# Design review: a minibinder against a carboxymuconolactone decarboxylase family protein

A methionine stands out on one of the target's helices, and side chains from distant parts of the starting binder gather around it. The target is a carboxymuconolactone decarboxylase family protein from Paenibacillaceae, and the binder is a three-helix minibinder of 91 residues. Every structure here is predicted, and every statement about binding is inferred from those models, not measured.

Target sequence: MQNHMPKMVESYHHFTAECFREGALSASEKQLIALGISLINNNEVCTYYHVEEALQHGATQEQVLEAAAVAAALGGGHAMSQGVTRVQEALHQAGKTVQ

Starting binder: SKERTRRVLEAVKQFLEEVESQLAGMKAFIELAEERQGGGISGALQAMINYYNNMKEIAELAKKLIEALENGEPDAPELLNEFLDKARAVI

The two are predicted to dock like this:
Amino acid sequence: MQNHMPKMVESYHHFTAECFREGALSASEKQLIALGISLINNNEVCTYYHVEEALQHGATQEQVLEAAAVAAALGGGHAMSQGVTRVQEALHQAGKTVQ
Amino acid sequence: SKERTRRVLEAVKQFLEEVESQLAGMKAFIELAEERQGGGISGALQAMINYYNNMKEIAELAKKLIEALENGEPDAPELLNEFLDKARAVI
């Protein structure tokens, strides 16, 4: 029997259940947000899960694709831009510029 | 200098790690989306596939550059310029 921090686990599950409940944003819209976050974090299990949950709550395949595209644009673009900047900074040292 | 080369190598390795993480996520989603489509590929999915392929090409170039830098190959400066040119064109 697990006797370490069981109230914390229950509080977490209650919080997440409340996060995904229908509210100012629909349940499907909340699942699309979670899909985008899962893609940026490269969490394949969560990606699959949130695609299924979005569809089950009425999201269209097109909406799922658009949410994924937004996440890919931001995640991929950030990684690319930051990485190129770091390489360029490594080149531009001690008064030597490689532009 | 050896110190500049080491710093560039570290930066390219960090770039590759971060880009490959994004590529893995995109690939997993593209495979899932293709499985569910049943036939044709939508314009949005095709755009994502094209973006994925462009980033993958740059990641492969980064791998070649890392190897050249690690081995002290004489074509490393040319590979570095090619890498920067292609990566900047995507941004």

Each round mutates the parent sequence, meaning the best design so far, and is judged against it.

## The start of helix 1

Round 1 tries R4Q, which scores level with the parent sequence. The binder's arginine only grazes target A90 and L91, whereas glutamine rests against target L91 and A94. The closer contact brings no evident benefit, and the mutation is not kept.

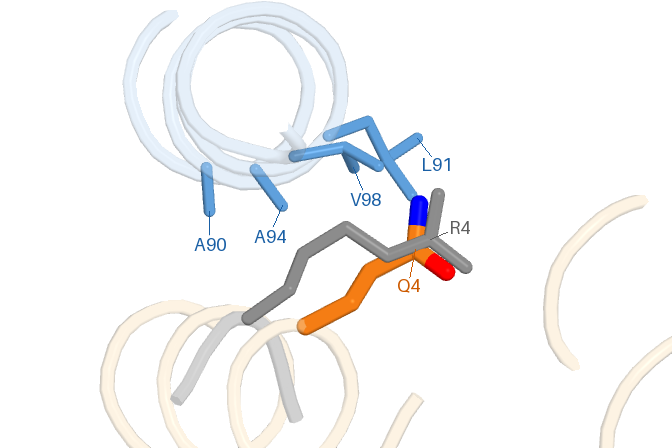
R4Q beside target A90, L91 and A94, with the old side chain gray, the new one orange and target residues blue. Dashes in these pictures mark polar contacts in a single prediction; some don't hold up in repeat predictions, and the text doesn't count them.

In round 2, R7A leaves predicted binding essentially unchanged. The arginine's hydrogen bond to target Q93 gives way to a small nonpolar contact with target A90. That bond appears dispensable, perhaps because water competes for it at the edge of the site. The parent sequence stands.

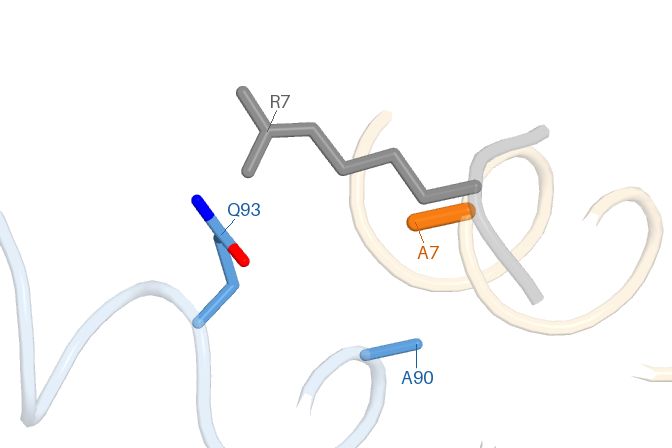
R7A near target A90 and Q93.

## Along helix 1 and into the following loop

Round 3 combines R36L+L80Y and scores far below the parent sequence. Binder R36, at the end of helix 1, forms a salt bridge with target E52, leans on target L55 and makes a backbone hydrogen bond with target Q61. Binder L80, on helix 3, meets target L91. The variant cannot be placed reliably on the target. Either the lost charge or the bulkier tyrosine could be responsible.

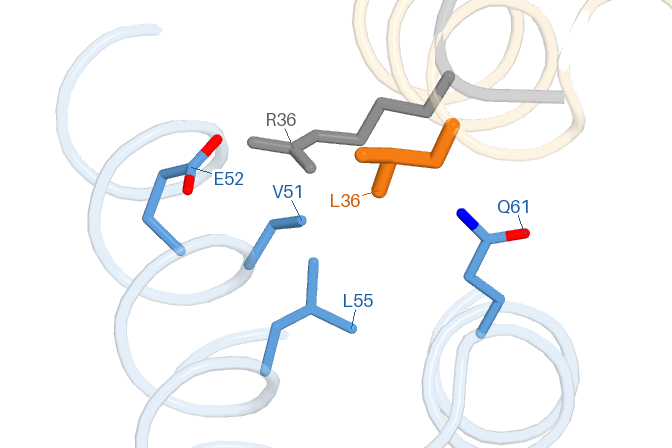
R36L laid onto the earlier design's pose, with target V51, E52, L55 and Q61.

With Q14L+M26S, round 4 is expected to give a much weaker binder. In the parent sequence, these helix 1 residues lie against target R86 and A72 respectively, but the variant has no trustworthy pose. Leucine removes a polar group beside a charge, and serine replaces a long nonpolar side chain with a short polar one. Their effects cannot be separated.

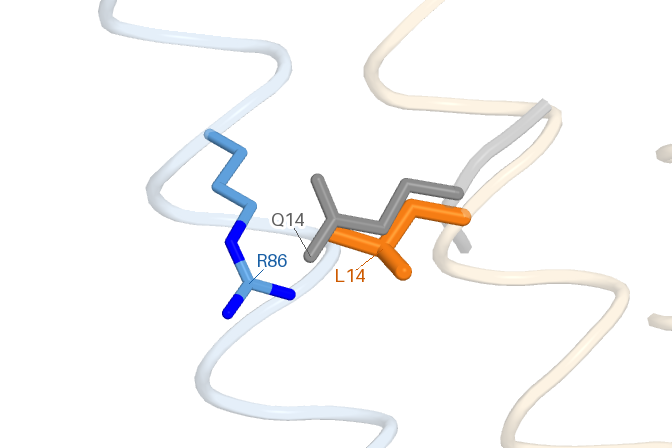
Q14L next to target R86.

Round 5, Q37R, makes no appreciable difference and is set aside. This loop glutamine skims target Q61 and L65, and arginine skims only the former. The added charge appears to find no partner.

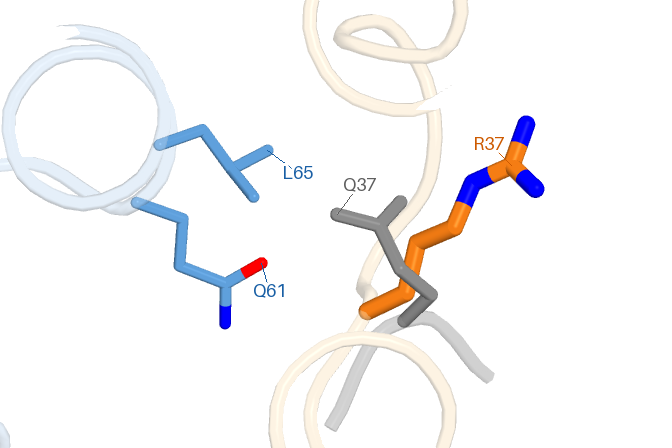
Q37R near target Q61 and L65.

## The central face and the loop at its edge

Round 6 introduces Y51E+A87S, which scores far below the parent sequence. Binder Y51, on helix 2, covers target G76 and hydrogen-bonds to the backbone of target G77. Binder A87, on helix 3, lightly touches target M80 and V84. No dependable pose emerges for the variant. Both mutations add polarity to a largely nonpolar region, a plausible cost that cannot be assigned to either alone.

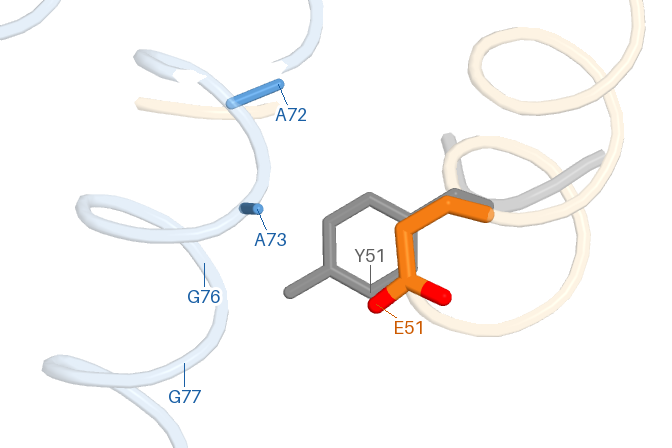
Y51E facing target A72, A73, G76 and G77.

In round 7, Q37S scores about the same as the parent sequence and is not adopted. Serine gives up the glancing contacts with target Q61 and L65 and forms no lasting replacement. Together with round 5, this suggests that binder position 37 contributes little.

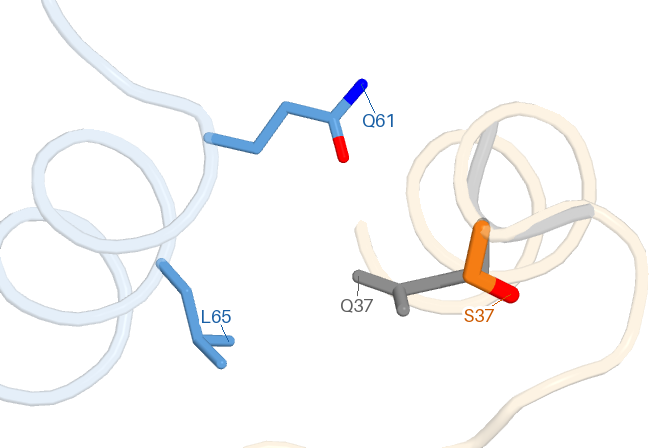
Q37S with target Q61 and L65.

Round 8 tests V12W, and the expected result is a far weaker binder. The helix 1 valine just reaches target V87, and with tryptophan the binding arrangement becomes uncertain. The large ring probably does not fit, since a light contact need not mean spare room.

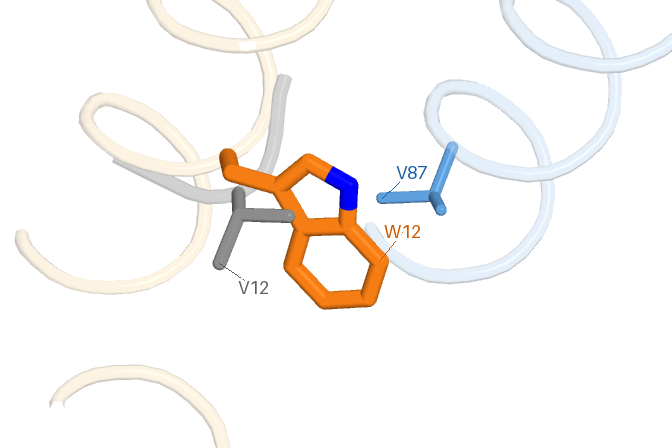
V12W laid onto the earlier design's pose, beside target V87.

## The outer contacts of helix 1

Round 9 pairs R4Q+A28N and scores above the parent sequence, so both mutations carry forward. Where arginine grazed target A90 and L91, binder Q4 lies against L91 and hydrogen-bonds to its backbone. Binder N28 contacts target E44, as alanine did, while binder S21 loses its backbone hydrogen bond to target N42.

R4Q alone was neutral, which points to A28N or to the combination. An amide may suit the neighboring glutamate better than a methyl group does, but A28N is not tested alone.

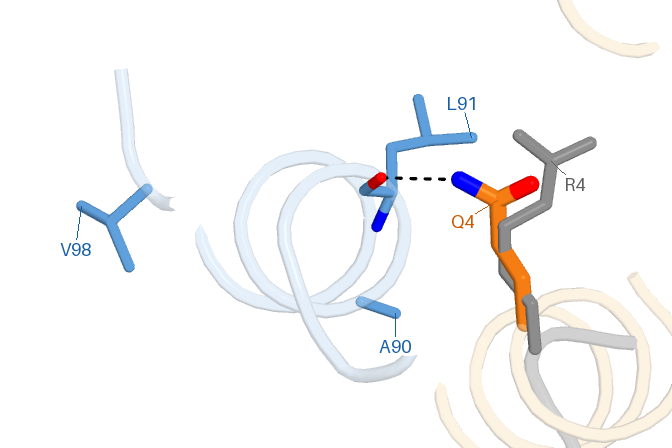
R4Q with target A90, L91 and V98.

## Helix 3 and the surface around target M80

In round 10, L84E+A87K scores far below the new parent sequence. Binder L84 sits against target V84 and V87, and binder A87 brushes target M80 and V84. The variant lacks a credible pose. Burying charges against these nonpolar residues would strip away their water with little in return, though this pair does not show which mutation matters.

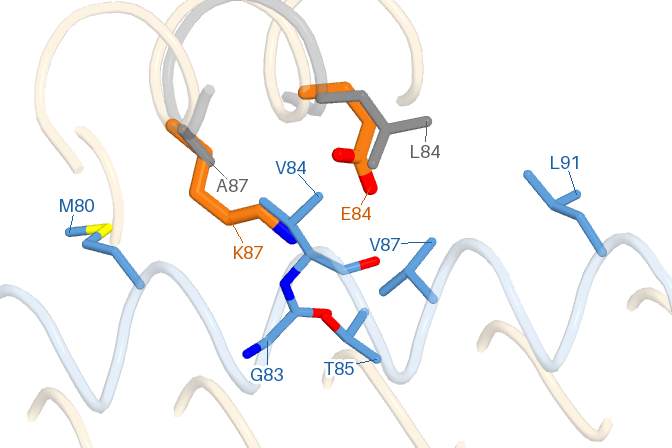
L84E+A87K laid onto the earlier design's pose, with target M80, V84 and V87.

Round 11 takes A87K alone, and it too is expected to be a much weaker binder. Alanine's light contacts with target M80 and V84 again give way to an unresolved pose. Lysine is therefore enough to cause a large drop, probably through its length, its charge or both. The effect of L84E alone remains unknown.

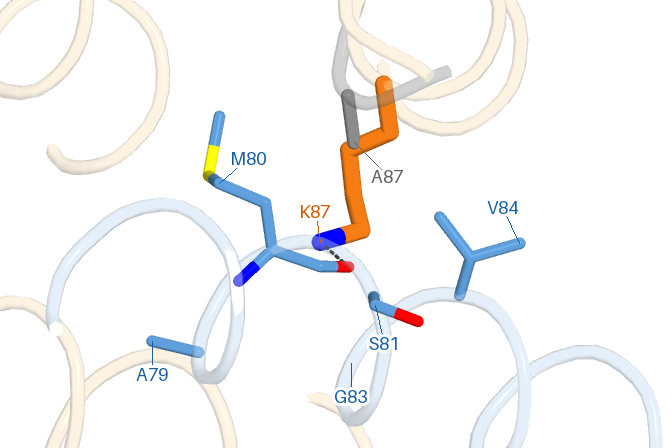
A87K among target M80, G83 and V84.

Round 12 brings V19G, which scores below the parent sequence. The helix 1 valine makes slight contact with target A79 and M80, and glycine retains only the former. So small a change may not explain the result. Glycine also tends to destabilize helices and could leave a gap in the binder's own packing.

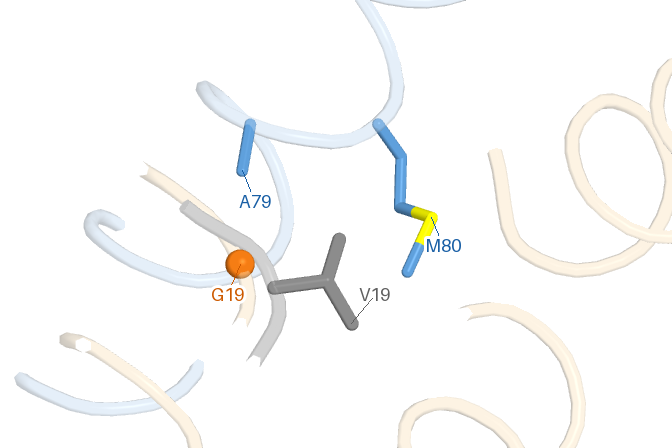
V19G near target A79 and M80.

## The target's glycine patch and R86

Y51F, in round 13, is expected to be a stronger binder and becomes the parent sequence. Tyrosine at this stage covers target A72, A73 and G76 and bonds to the backbone of target G77. Phenylalanine keeps only the contact with target G76. Elsewhere, binder V12 and V19 settle against target V87 and A79 respectively, and binder S21 regains its backbone bond to target N42.

Glycines leave a flat surface that suits an aromatic ring. The hydroxyl may cost more to bury than its hydrogen bond repays, and removing it may let helix 1 sit closer.

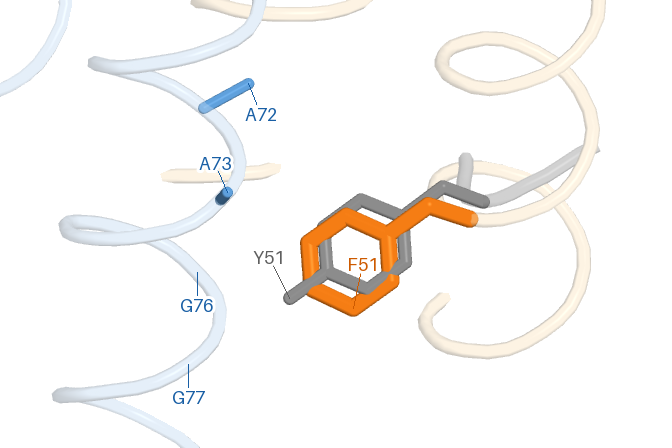
Y51F facing target A72, A73, G76 and G77.

Round 14 tries E18Y and scores below the parent sequence. The helix 1 glutamate forms a salt bridge with target R86, whereas tyrosine lies against target H78 and A79. Binder F15 gains contact with target A79, but binder V12, Q14 and V19 lose their packing against target V87, R86 and A79 respectively. The new contacts apparently fail to offset these losses and the broken charge pair.

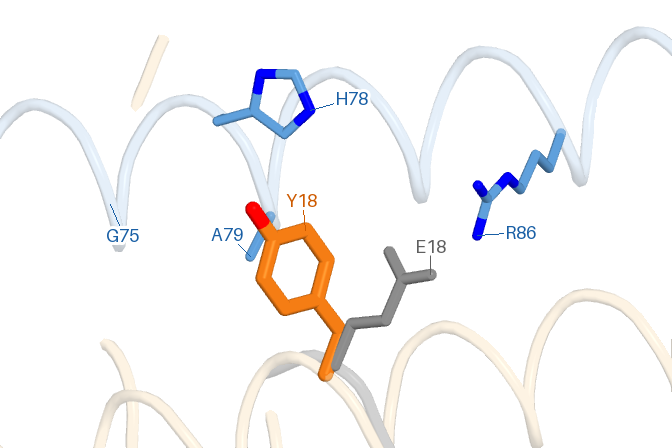
E18Y with target H78, A79 and R86.

In round 15, E18D scores on a par with the parent sequence, which keeps its glutamate. Aspartate is shorter but still forms the salt bridge with target R86. Read with round 14, this suggests that negative charge matters more here than exact reach.

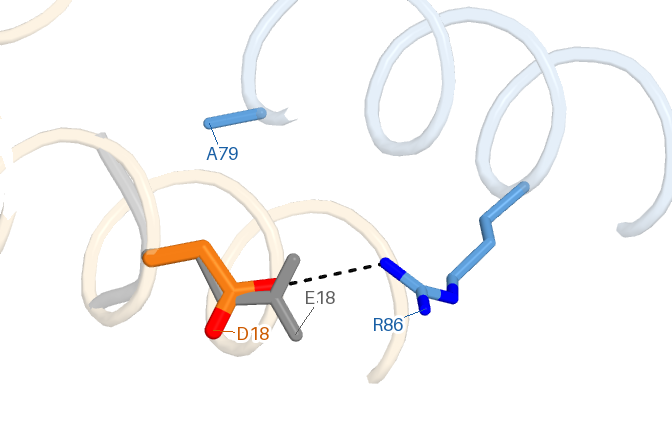
E18D with target A79 and R86.

## Around target L65 and N42

Round 16 makes A44L, which scores above the parent sequence and is carried forward. The helix 2 alanine hardly reaches target L65, while leucine fits against target L65, E66 and A69. Binder S21 loses its backbone bond to target N42, and binder F29 its contact with target V51. Leucine favors helices and seems to cover enough additional surface to outweigh both losses.

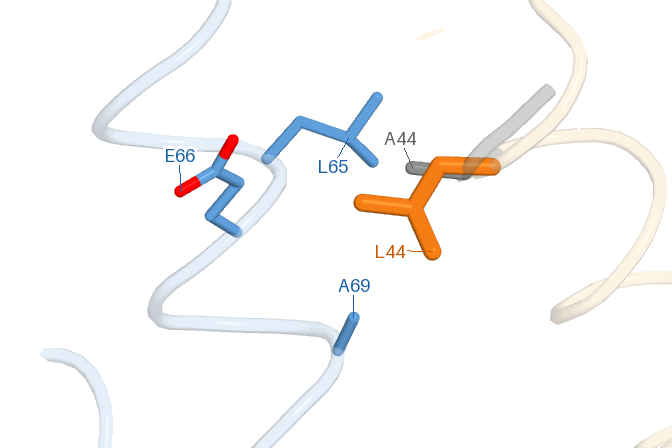
A44L beside target L65, E66 and A69.

With A24S in round 17, predicted binding stays about the same, and the mutation is not kept. Serine turns a faint contact between helix 1 and target N42 into a hydrogen bond. Meanwhile, binder V12 and M48 lose their packing against target V87 and A68 respectively. The changes may cancel, or each may be worth little.

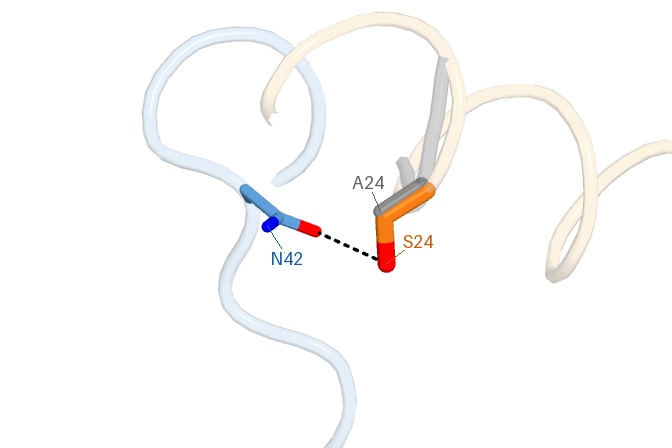
A24S next to target N42.

## The whole interface

The best design is that of round 16. It carries R4Q+A28N+A44L+Y51F, scores far above the starting binder and has a confidently predicted interface.

Final binder: SKEQTRRVLEAVKQFLEEVESQLAGMKNFIELAEERQGGGISGLLQAMINFYNNMKEIAELAKKLIEALENGEPDAPELLNEFLDKARAVI

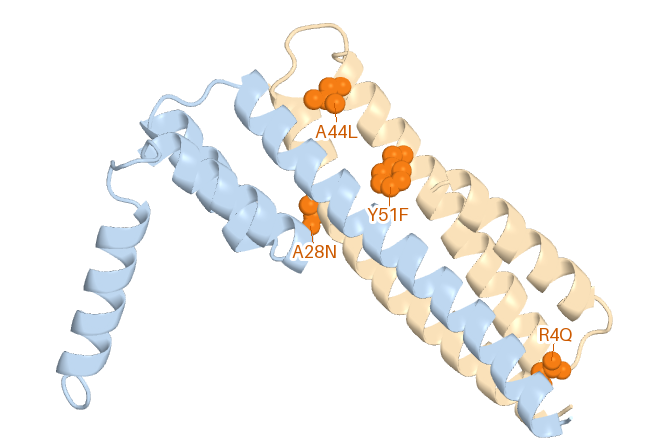
The final complex, with the target pale blue, the binder pale orange and side chains that differ from the start as orange spheres.

The predictions favor a long nonpolar face with charged partners at its margins. Binder F15, V19, M55, I58, V90 and I91 surround target M80. Binder V12, F83 and L84 meet target V87, binder M26 and M48 cover target A72, and binder F29, L44 and L45 gather at target L65. Many of these positions are never mutated, so their roles rest on modelled contacts alone.

The clearest preferences on the binder are phenylalanine at 51 over the target's glycine patch, leucine at 44, and an acidic residue at 18 facing target R86. Binder Q4 and N28 are favored as a pair. Binder R36 is worth retaining opposite target E52, although the evidence comes from a double mutation. The changes tried at binder positions 7, 24 and 37 matter little, and a hydrogen bond gained or lost is a poor guide by itself.

The predictions disfavor tryptophan at binder position 12, tyrosine at 18, glycine at 19 and lysine at 87. More broadly, they favor keeping compact nonpolar side chains at 12, 19 and 87, and keeping new charges away from the face that covers target M80 and V84.